The target is the bacterial RNA-binding protein KhpA.

Target sequence: MKELLHYIVEFLVDSPKEIQITEVKGEGTLILELAVKPDDIGKVIGREGQTVRAIRTILNAASGNTGKRVVLEILE

Starting nanobody, numbered sequentially along the chain: QVQLVESGGGLVQAGGSLRLSCAASGFTGSILDIHWYRQAPGKEREWVAAIFIVTGSTHYADSVKGRFTISRDNAKNTVYLQMNSLKPEDTAVYYCNVNEQDDDGELYPYWGQGTQVTVSA

In silico complex, binder last:
Amino acid sequence: MKELLHYIVEFLVDSPKEIQITEVKGEGTLILELAVKPDDIGKVIGREGQTVRAIRTILNAASGNTGKRVVLEILE
Amino acid sequence: QVQLVESGGGLVQAGGSLRLSCAASGFTGSILDIHWYRQAPGKEREWVAAIFIVTGSTHYADSVKGRFTISRDNAKNTVYLQMNSLKPEDTAVYYCNVNEQDDDGELYPYWGQGTQVTVSA
């Protein structure tokens, strides 16, 4: 999951070397904490939130066989 | 039934301040993040600020950084946008956007009706 998110975000941001992702595992939940350069936050969110919603859709589909709920959080 | 009610808009002189509120009710799933957007006449809707619920992390468009602050009151299920040092360019209808995820993992965006902010020179 972490590698998939990193790969997607690499194409969205201007500073891909600043991408950091931490996985936090909980009961039935996987939290992906994404940090990017502040100037790149808007590129990850997208117009009317469409980009971050598309990312979440992909992550949820990719985790479907695991039965875990994936939560994407964006850190400063 | 999901309801988002924005309030706090109005007419203010340049340099002034307003505090917008977004009262959210009727959600059965998990709220992931809450955003403010704005739309000026004849322009596309533009992202302003976001708060991510799990971490409390906040983010701002460059045009409002240092002037606007997004915050949340968990007890009241309300999100605020404190707008300081207002400029005529901030004149717009401001919309609250809430993104919910249900138990099946489906994602639902909800939008309020908007509140007008007018900043006079």

All structures and binding outcomes here are computed predictions, with no affinity measurements behind them.

## Trial 1: positions 59 and 99

Basically, H59Y/N99Y pushes predicted binding sharply downward from the starting design, which remains the template. In CDR2, H59 lies against the target's I41, I74, L75 and E76 and hydrogen-bonds to the I74 backbone, while N99 in CDR3 makes no lasting contact. The variant cannot be placed reliably on the target, perhaps because one of the bulkier rings lacks room.

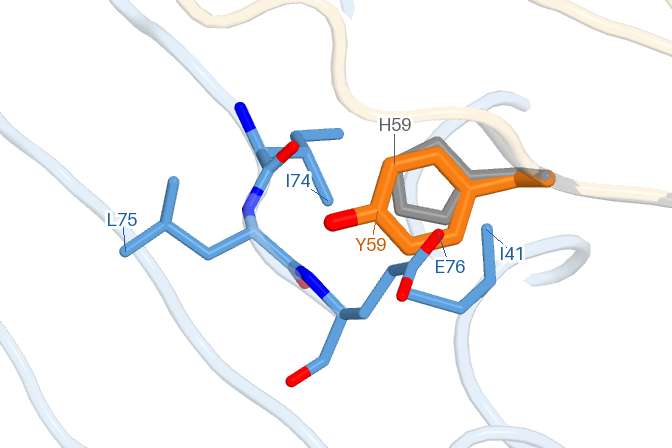
H59Y overlaid on the template's pose, with the old side chain gray, the new one orange and target I41, I74, L75 and E76 blue. Only one of the repeated predictions is pictured each time, with dashes for its possible hydrogen bonds; the text follows the consensus of the predictions, so the two can differ.

## Trial 2: positions 50 and 109

The A50I/P109G variant is assessed next, and its predicted binding is weaker than the template's. A50 in CDR2 only grazes the target's I45, and P109 in CDR3 rests on its R53. No dependable pose emerges. Isoleucine may crowd a tight space, or glycine may loosen a loop that proline restrains.

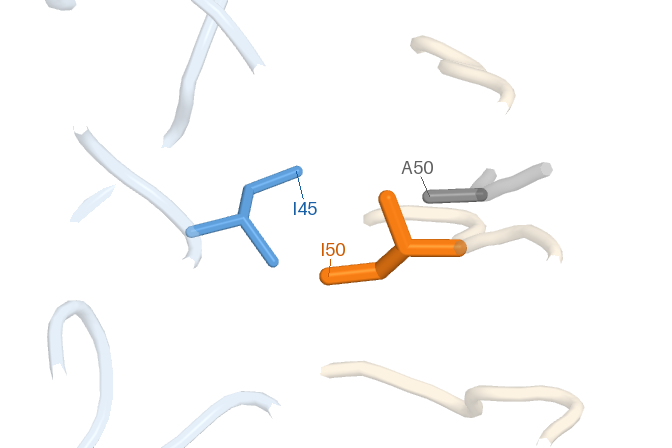
A50I beside target I45.

## Trial 3: positions 50 and 53

In simulations of the complex, A50R/I53R is predicted to bind far less favorably than the template. These CDR2 residues originally just brush the target's I45 and E73, respectively, yet replacing them leaves the pose uncertain. A long, charged arginine is plausibly a poor match for the nonpolar surface around I45, although I53R may contribute too.

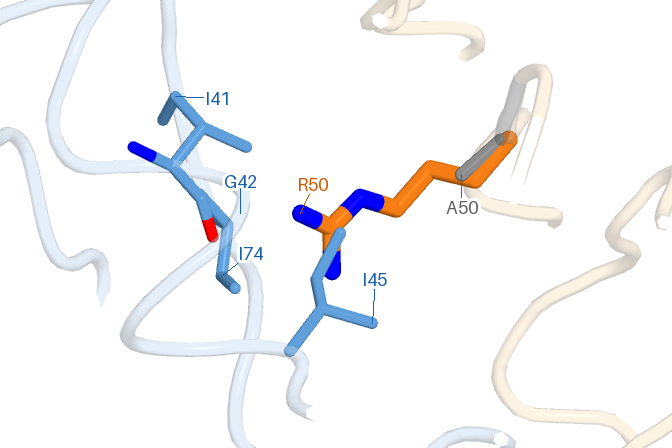
A50R overlaid on the template's pose, near target I41, G42, I45 and I74.

## Trial 4: positions 32 and 54

L32F/V54K drives predicted binding steeply downward. L32 in CDR1 leans on the target's R56, while V54 in CDR2 packs against its E73 and forms a backbone hydrogen bond with it. Although lysine could in principle pair with that glutamate, the variant finds no well-defined pose. Either larger side chain might upset the fit.

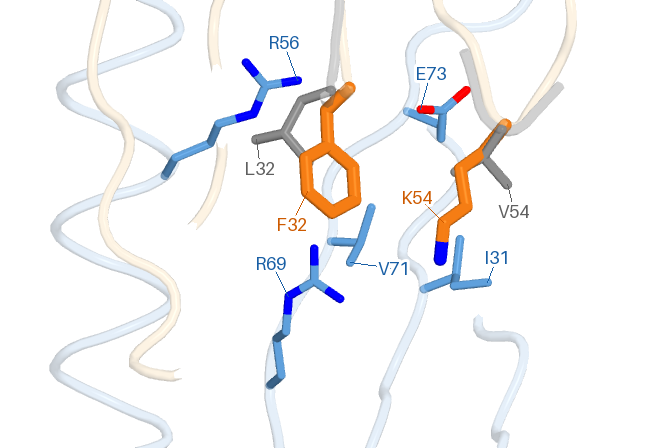
L32F/V54K overlaid on the template's pose, with target I31, R56, R69, V71 and E73.

## Trial 5: positions 52 and 58

For F52M/T58I, predicted binding is weaker than the template's. Both positions lie in CDR2, where F52 covers the target's strand residues E73 and I74, and T58 hydrogen-bonds to its E76. The variant's placement is uncertain. Methionine lacks the flat, rigid face of phenylalanine, and isoleucine has no hydroxyl, so either loss could matter.

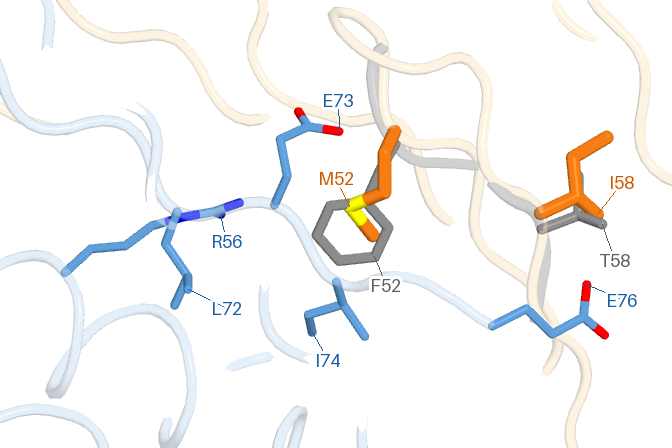
F52M/T58I with target R56, L72, E73, I74 and E76.

## Trial 6: positions 33 and 109

When modelled with the target, D33E/P109V is expected to bind less favorably than the template. Glutamate in CDR1 keeps the salt bridge that D33 makes with the target's R56, and valine rests on the target's R53 as proline does. The contacts therefore do not explain the decline, though a longer acid or a less constrained CDR3 might carry a cost.

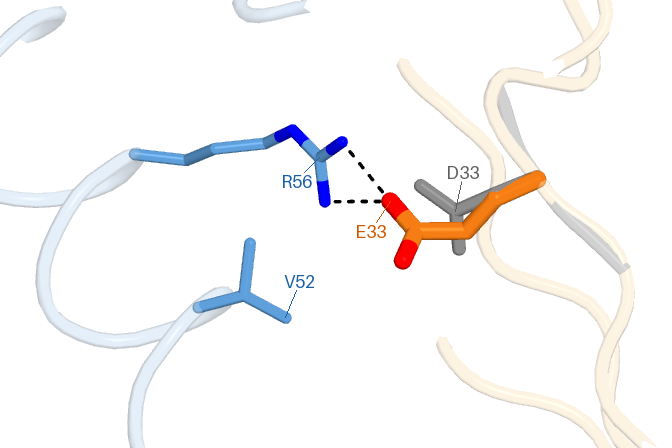
D33E with target V52 and R56.

## Trial 7: positions 33 and 52

D33W/F52K sends predicted binding a long way down. Tryptophan cannot reproduce the salt bridge from D33 to the target's R56, and lysine puts a positive charge where F52 meets the target's E73 and nonpolar I74. The lack of a reliable pose may reflect either change or both.

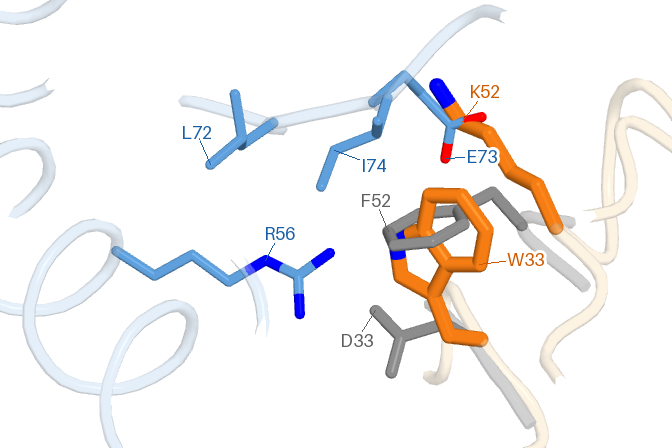
D33W/F52K overlaid on the template's pose, with target R56, L72, E73 and I74.

## Trial 8: positions 30 and 54

The S30Y/V54I variant has stronger predicted binding than the template, and takes its place. In CDR1, Y30 trades serine's hydrogen bond to the target's R69 for packing against that residue, a common pairing of aromatic ring and arginine. I54 loses valine's backbone hydrogen bond to the target's E73 but stays against it and also reaches I31 and V71 on the target's strands. Broader packing at either site probably accounts for the gain.

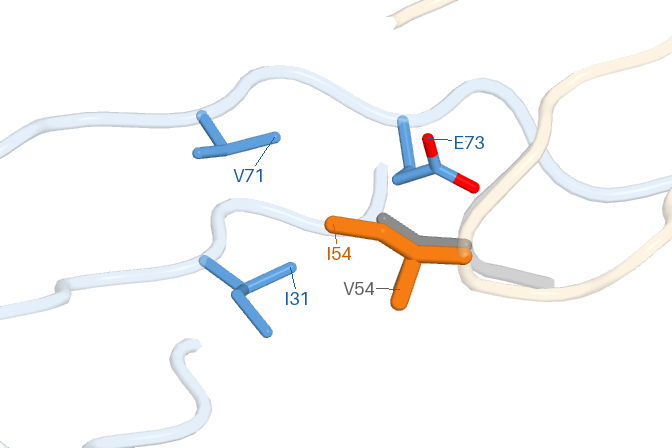
V54I with target I31, V71 and E73.

## Trial 9: positions 55 and 58

In simulations, T55S/T58K is predicted to bind more favorably than the template, and it is carried forward. In CDR2, S55 keeps threonine's backbone and side-chain hydrogen bonds to the target's E73, while giving up its packing on E73 and L75. K58 only skims the target's E76, to which T58 is hydrogen-bonded.

Elsewhere, binder I54 regains the backbone bond to E73 but leaves V71, and framework W47 reaches the target's I41. Binder S57 and Q101 lose hydrogen bonds to the target's I74 backbone and N60, respectively. This mixed exchange offers no clear explanation, though CDR2 may seat better, or lysine may suit the acidic surroundings.

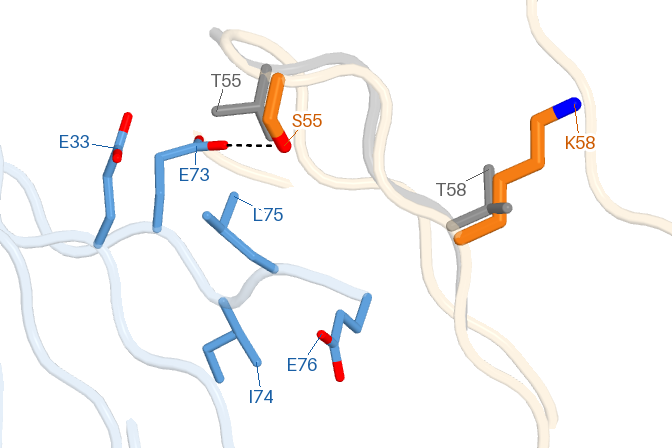
T55S/T58K with target E33, E73, I74, L75 and E76.

## Trial 10: positions 104 and 109

D104S/P109D moves predicted binding upward, giving a new template. Within CDR3, position 104 has no persistent target contact before or after. D109 preserves proline's packing on the target's helical R53 and adds a salt bridge to it. Binder Q101 and the G105 backbone also gain hydrogen bonds to the target's N60, while L107 leaves R53. The new charge pair is the likeliest cause, although D104S is not tested separately.

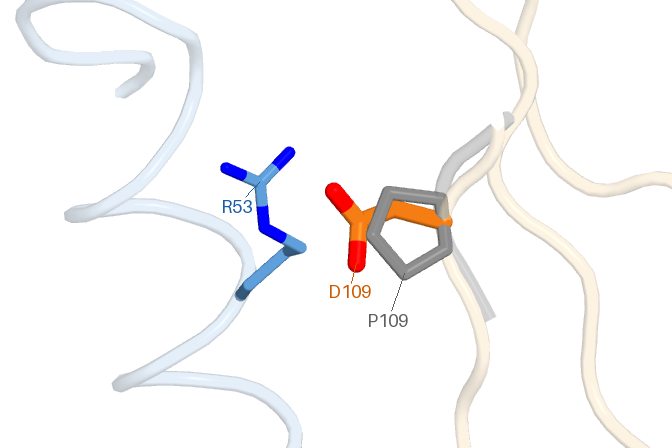
P109D beside target R53.

## Trial 11: positions 52 and 109

With F52L/D109P, predicted binding is much weaker than the template's, and the pose becomes uncertain. Proline removes the salt bridge to the target's R53, and leucine replaces the ring lying on its E73 and I74. Earlier templates tolerate P109, so suspicion falls mainly on F52L: a nonpolar side chain alone may not be enough here.

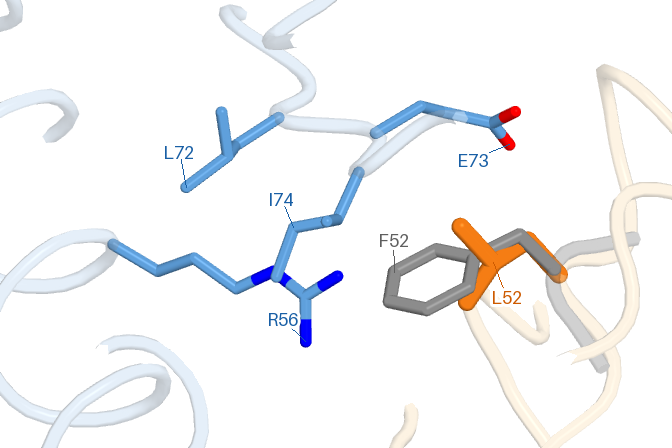
F52L with target R56, L72, E73 and I74.

## Trial 12: positions 59 and 99

In complex with the target, H59V/N99Q is computed to bind less favorably than the template. V59 still touches the target's I41 and E76, but loses histidine's packing on I74 and L75 and its bond to the I74 backbone. Binder S57 picks up a bond to that backbone while leaving E76. Q99 retains the contact that N99 now has with the target's R53 and adds a hydrogen bond to R56. These additions apparently fail to make up for the lost histidine.

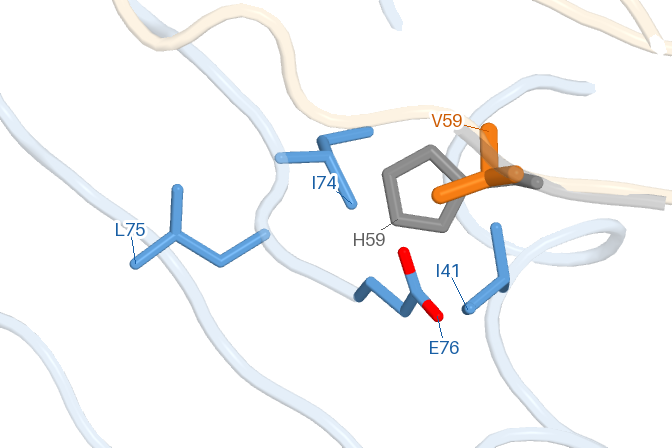
H59V with target I41, I74, L75 and E76.

## Trial 13: positions 33 and 52

D33V/F52A pushes predicted binding far downward. Valine has no charge to pair with the target's R56, and alanine is too short to cover its E73 and I74 as F52 does. No trustworthy pose remains, consistent with one or both original residues anchoring the nanobody.

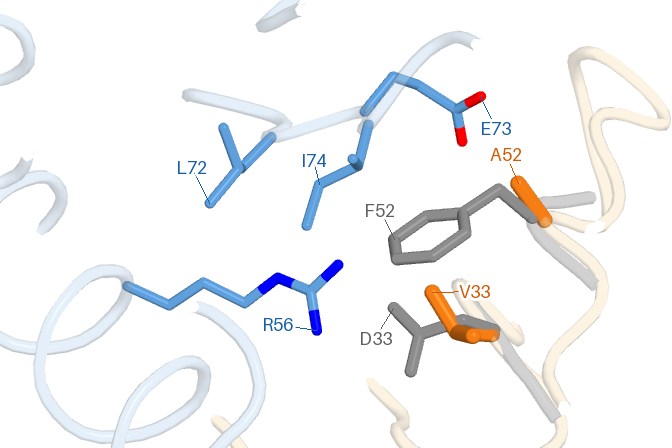
D33V/F52A overlaid on the template's pose, with target R56, L72, E73 and I74.

## Trial 14: positions 57 and 109

The predicted binding of S57A/D109G is weaker than that of the template. In CDR2, S57 touches the target's terminal L75 and E76, whereas alanine keeps only L75. G109 loses both the packing and the salt bridge with the target's R53. That loss fits the suggested value of aspartate here, although S57A may share the cost.

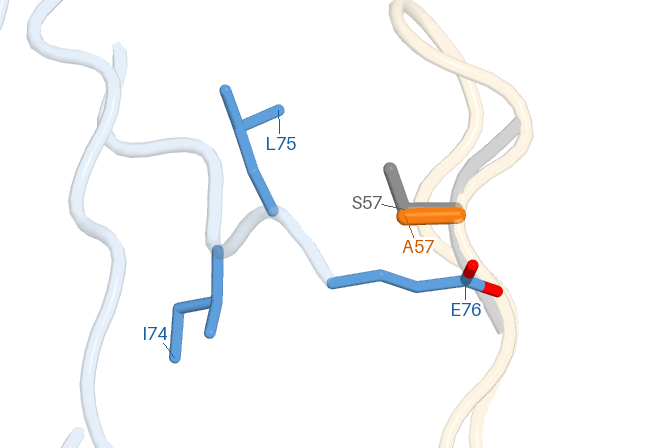
S57A with target I74, L75 and E76.

## Trial 15: positions 55 and 107

In simulations, S55L/L107V is predicted to bind less favorably than the template. L55 packs against the target's E33 and E73 and keeps its backbone bond to E73, but loses the hydroxyl's bond. In CDR3, V107 contacts the target's R56 as leucine does.

Binder S57 gains a bond to the target's I74 backbone, but I54 loses its backbone bond to E73, and Q101 and G105 both release the target's N60. A nonpolar side chain beside two glutamates is plausibly unfavorable, and the shorter valine may also shift CDR3.

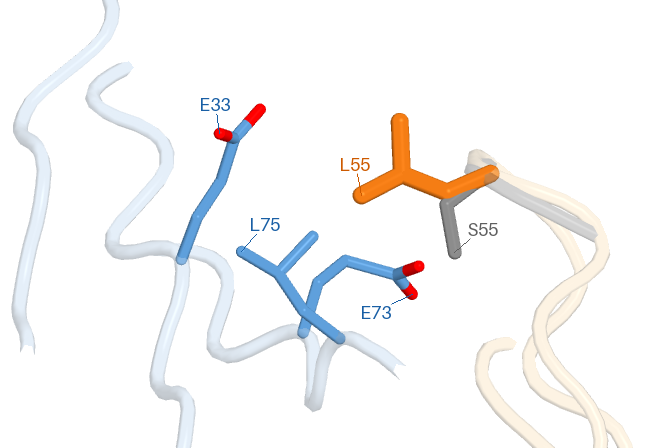
S55L with target E33, E73 and L75.

## Trial 16: positions 30 and 57

Y30F/S57R lowers predicted binding greatly. F30 hardly reaches the target's R69, on which Y30 rests. R57 keeps serine's contact with the target's L75 but loses E76, despite their opposite charges. Binder K58 also loses a backbone bond that it makes to E76 in this template, and Q101 loses bonds to the target's N60 and V70 backbone. The tyrosine hydroxyl may help position its ring, or arginine may be too large beside the target's terminus.

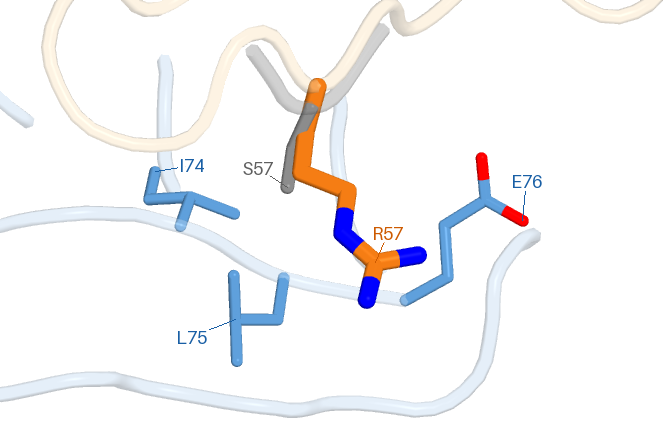
S57R with target I74, L75 and E76.

## What the target wants from a binder

The best design is the template from trial 10, carrying S30Y/V54I/T55S/T58K/D104S/P109D. It has a confidently modelled interface and is predicted to bind far better than the starting nanobody.

Final sequence: QVQLVESGGGLVQAGGSLRLSCAASGFTGYILDIHWYRQAPGKEREWVAAIFIISGSKHYADSVKGRFTISRDNAKNTVYLQMNSLKPEDTAVYYCNVNEQDDSGELYDYWGQGTQVTVSA

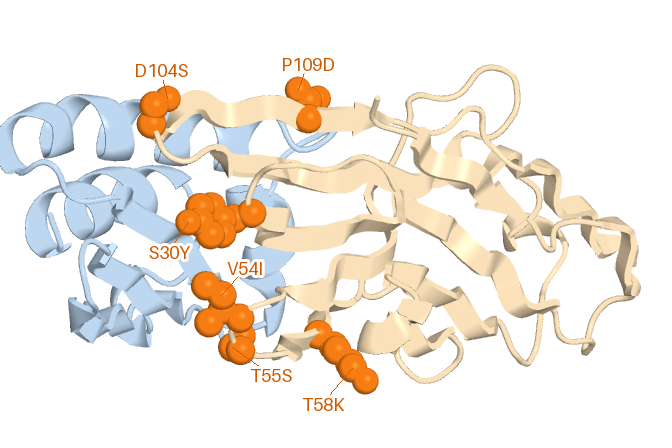
The final complex, with the target pale blue, the binder pale orange and side chains that differ from the start as orange spheres.

Because substitutions are tested in pairs, preferences at individual positions remain inferences. Along the target's E73 to E76 segment, the predictions favor a CDR2 with aromatic F52, nonpolar I54, small polar S55 and S57, and H59 to combine packing with a hydrogen bond to the target backbone. K58 accompanies an improvement but forms no salt bridge.

At the target's arginines, the predictions favor short acids, with binder D33 pairing with R56 and D109 with R53. Binder L32 and L107 pack around R56, and Y30 lies against R69. Q101 and the G105 backbone supply hydrogen bonds to the target's N60.

The rest of the modelled interface is untested by substitution. Binder H35 and W47 cover the target's I45, Y37, R45 and W111 meet its E48, and E44 forms a salt bridge with its R47.

The predictions argue against replacing the binder's F52 or H59, enlarging A50, removing the charge at 33 or 109, or putting leucine at 55. Positive charge near the target's E73 and E76 is no general remedy, since variants carrying it at binder positions 52, 53, 54 or 57 are all predicted to bind much more weakly.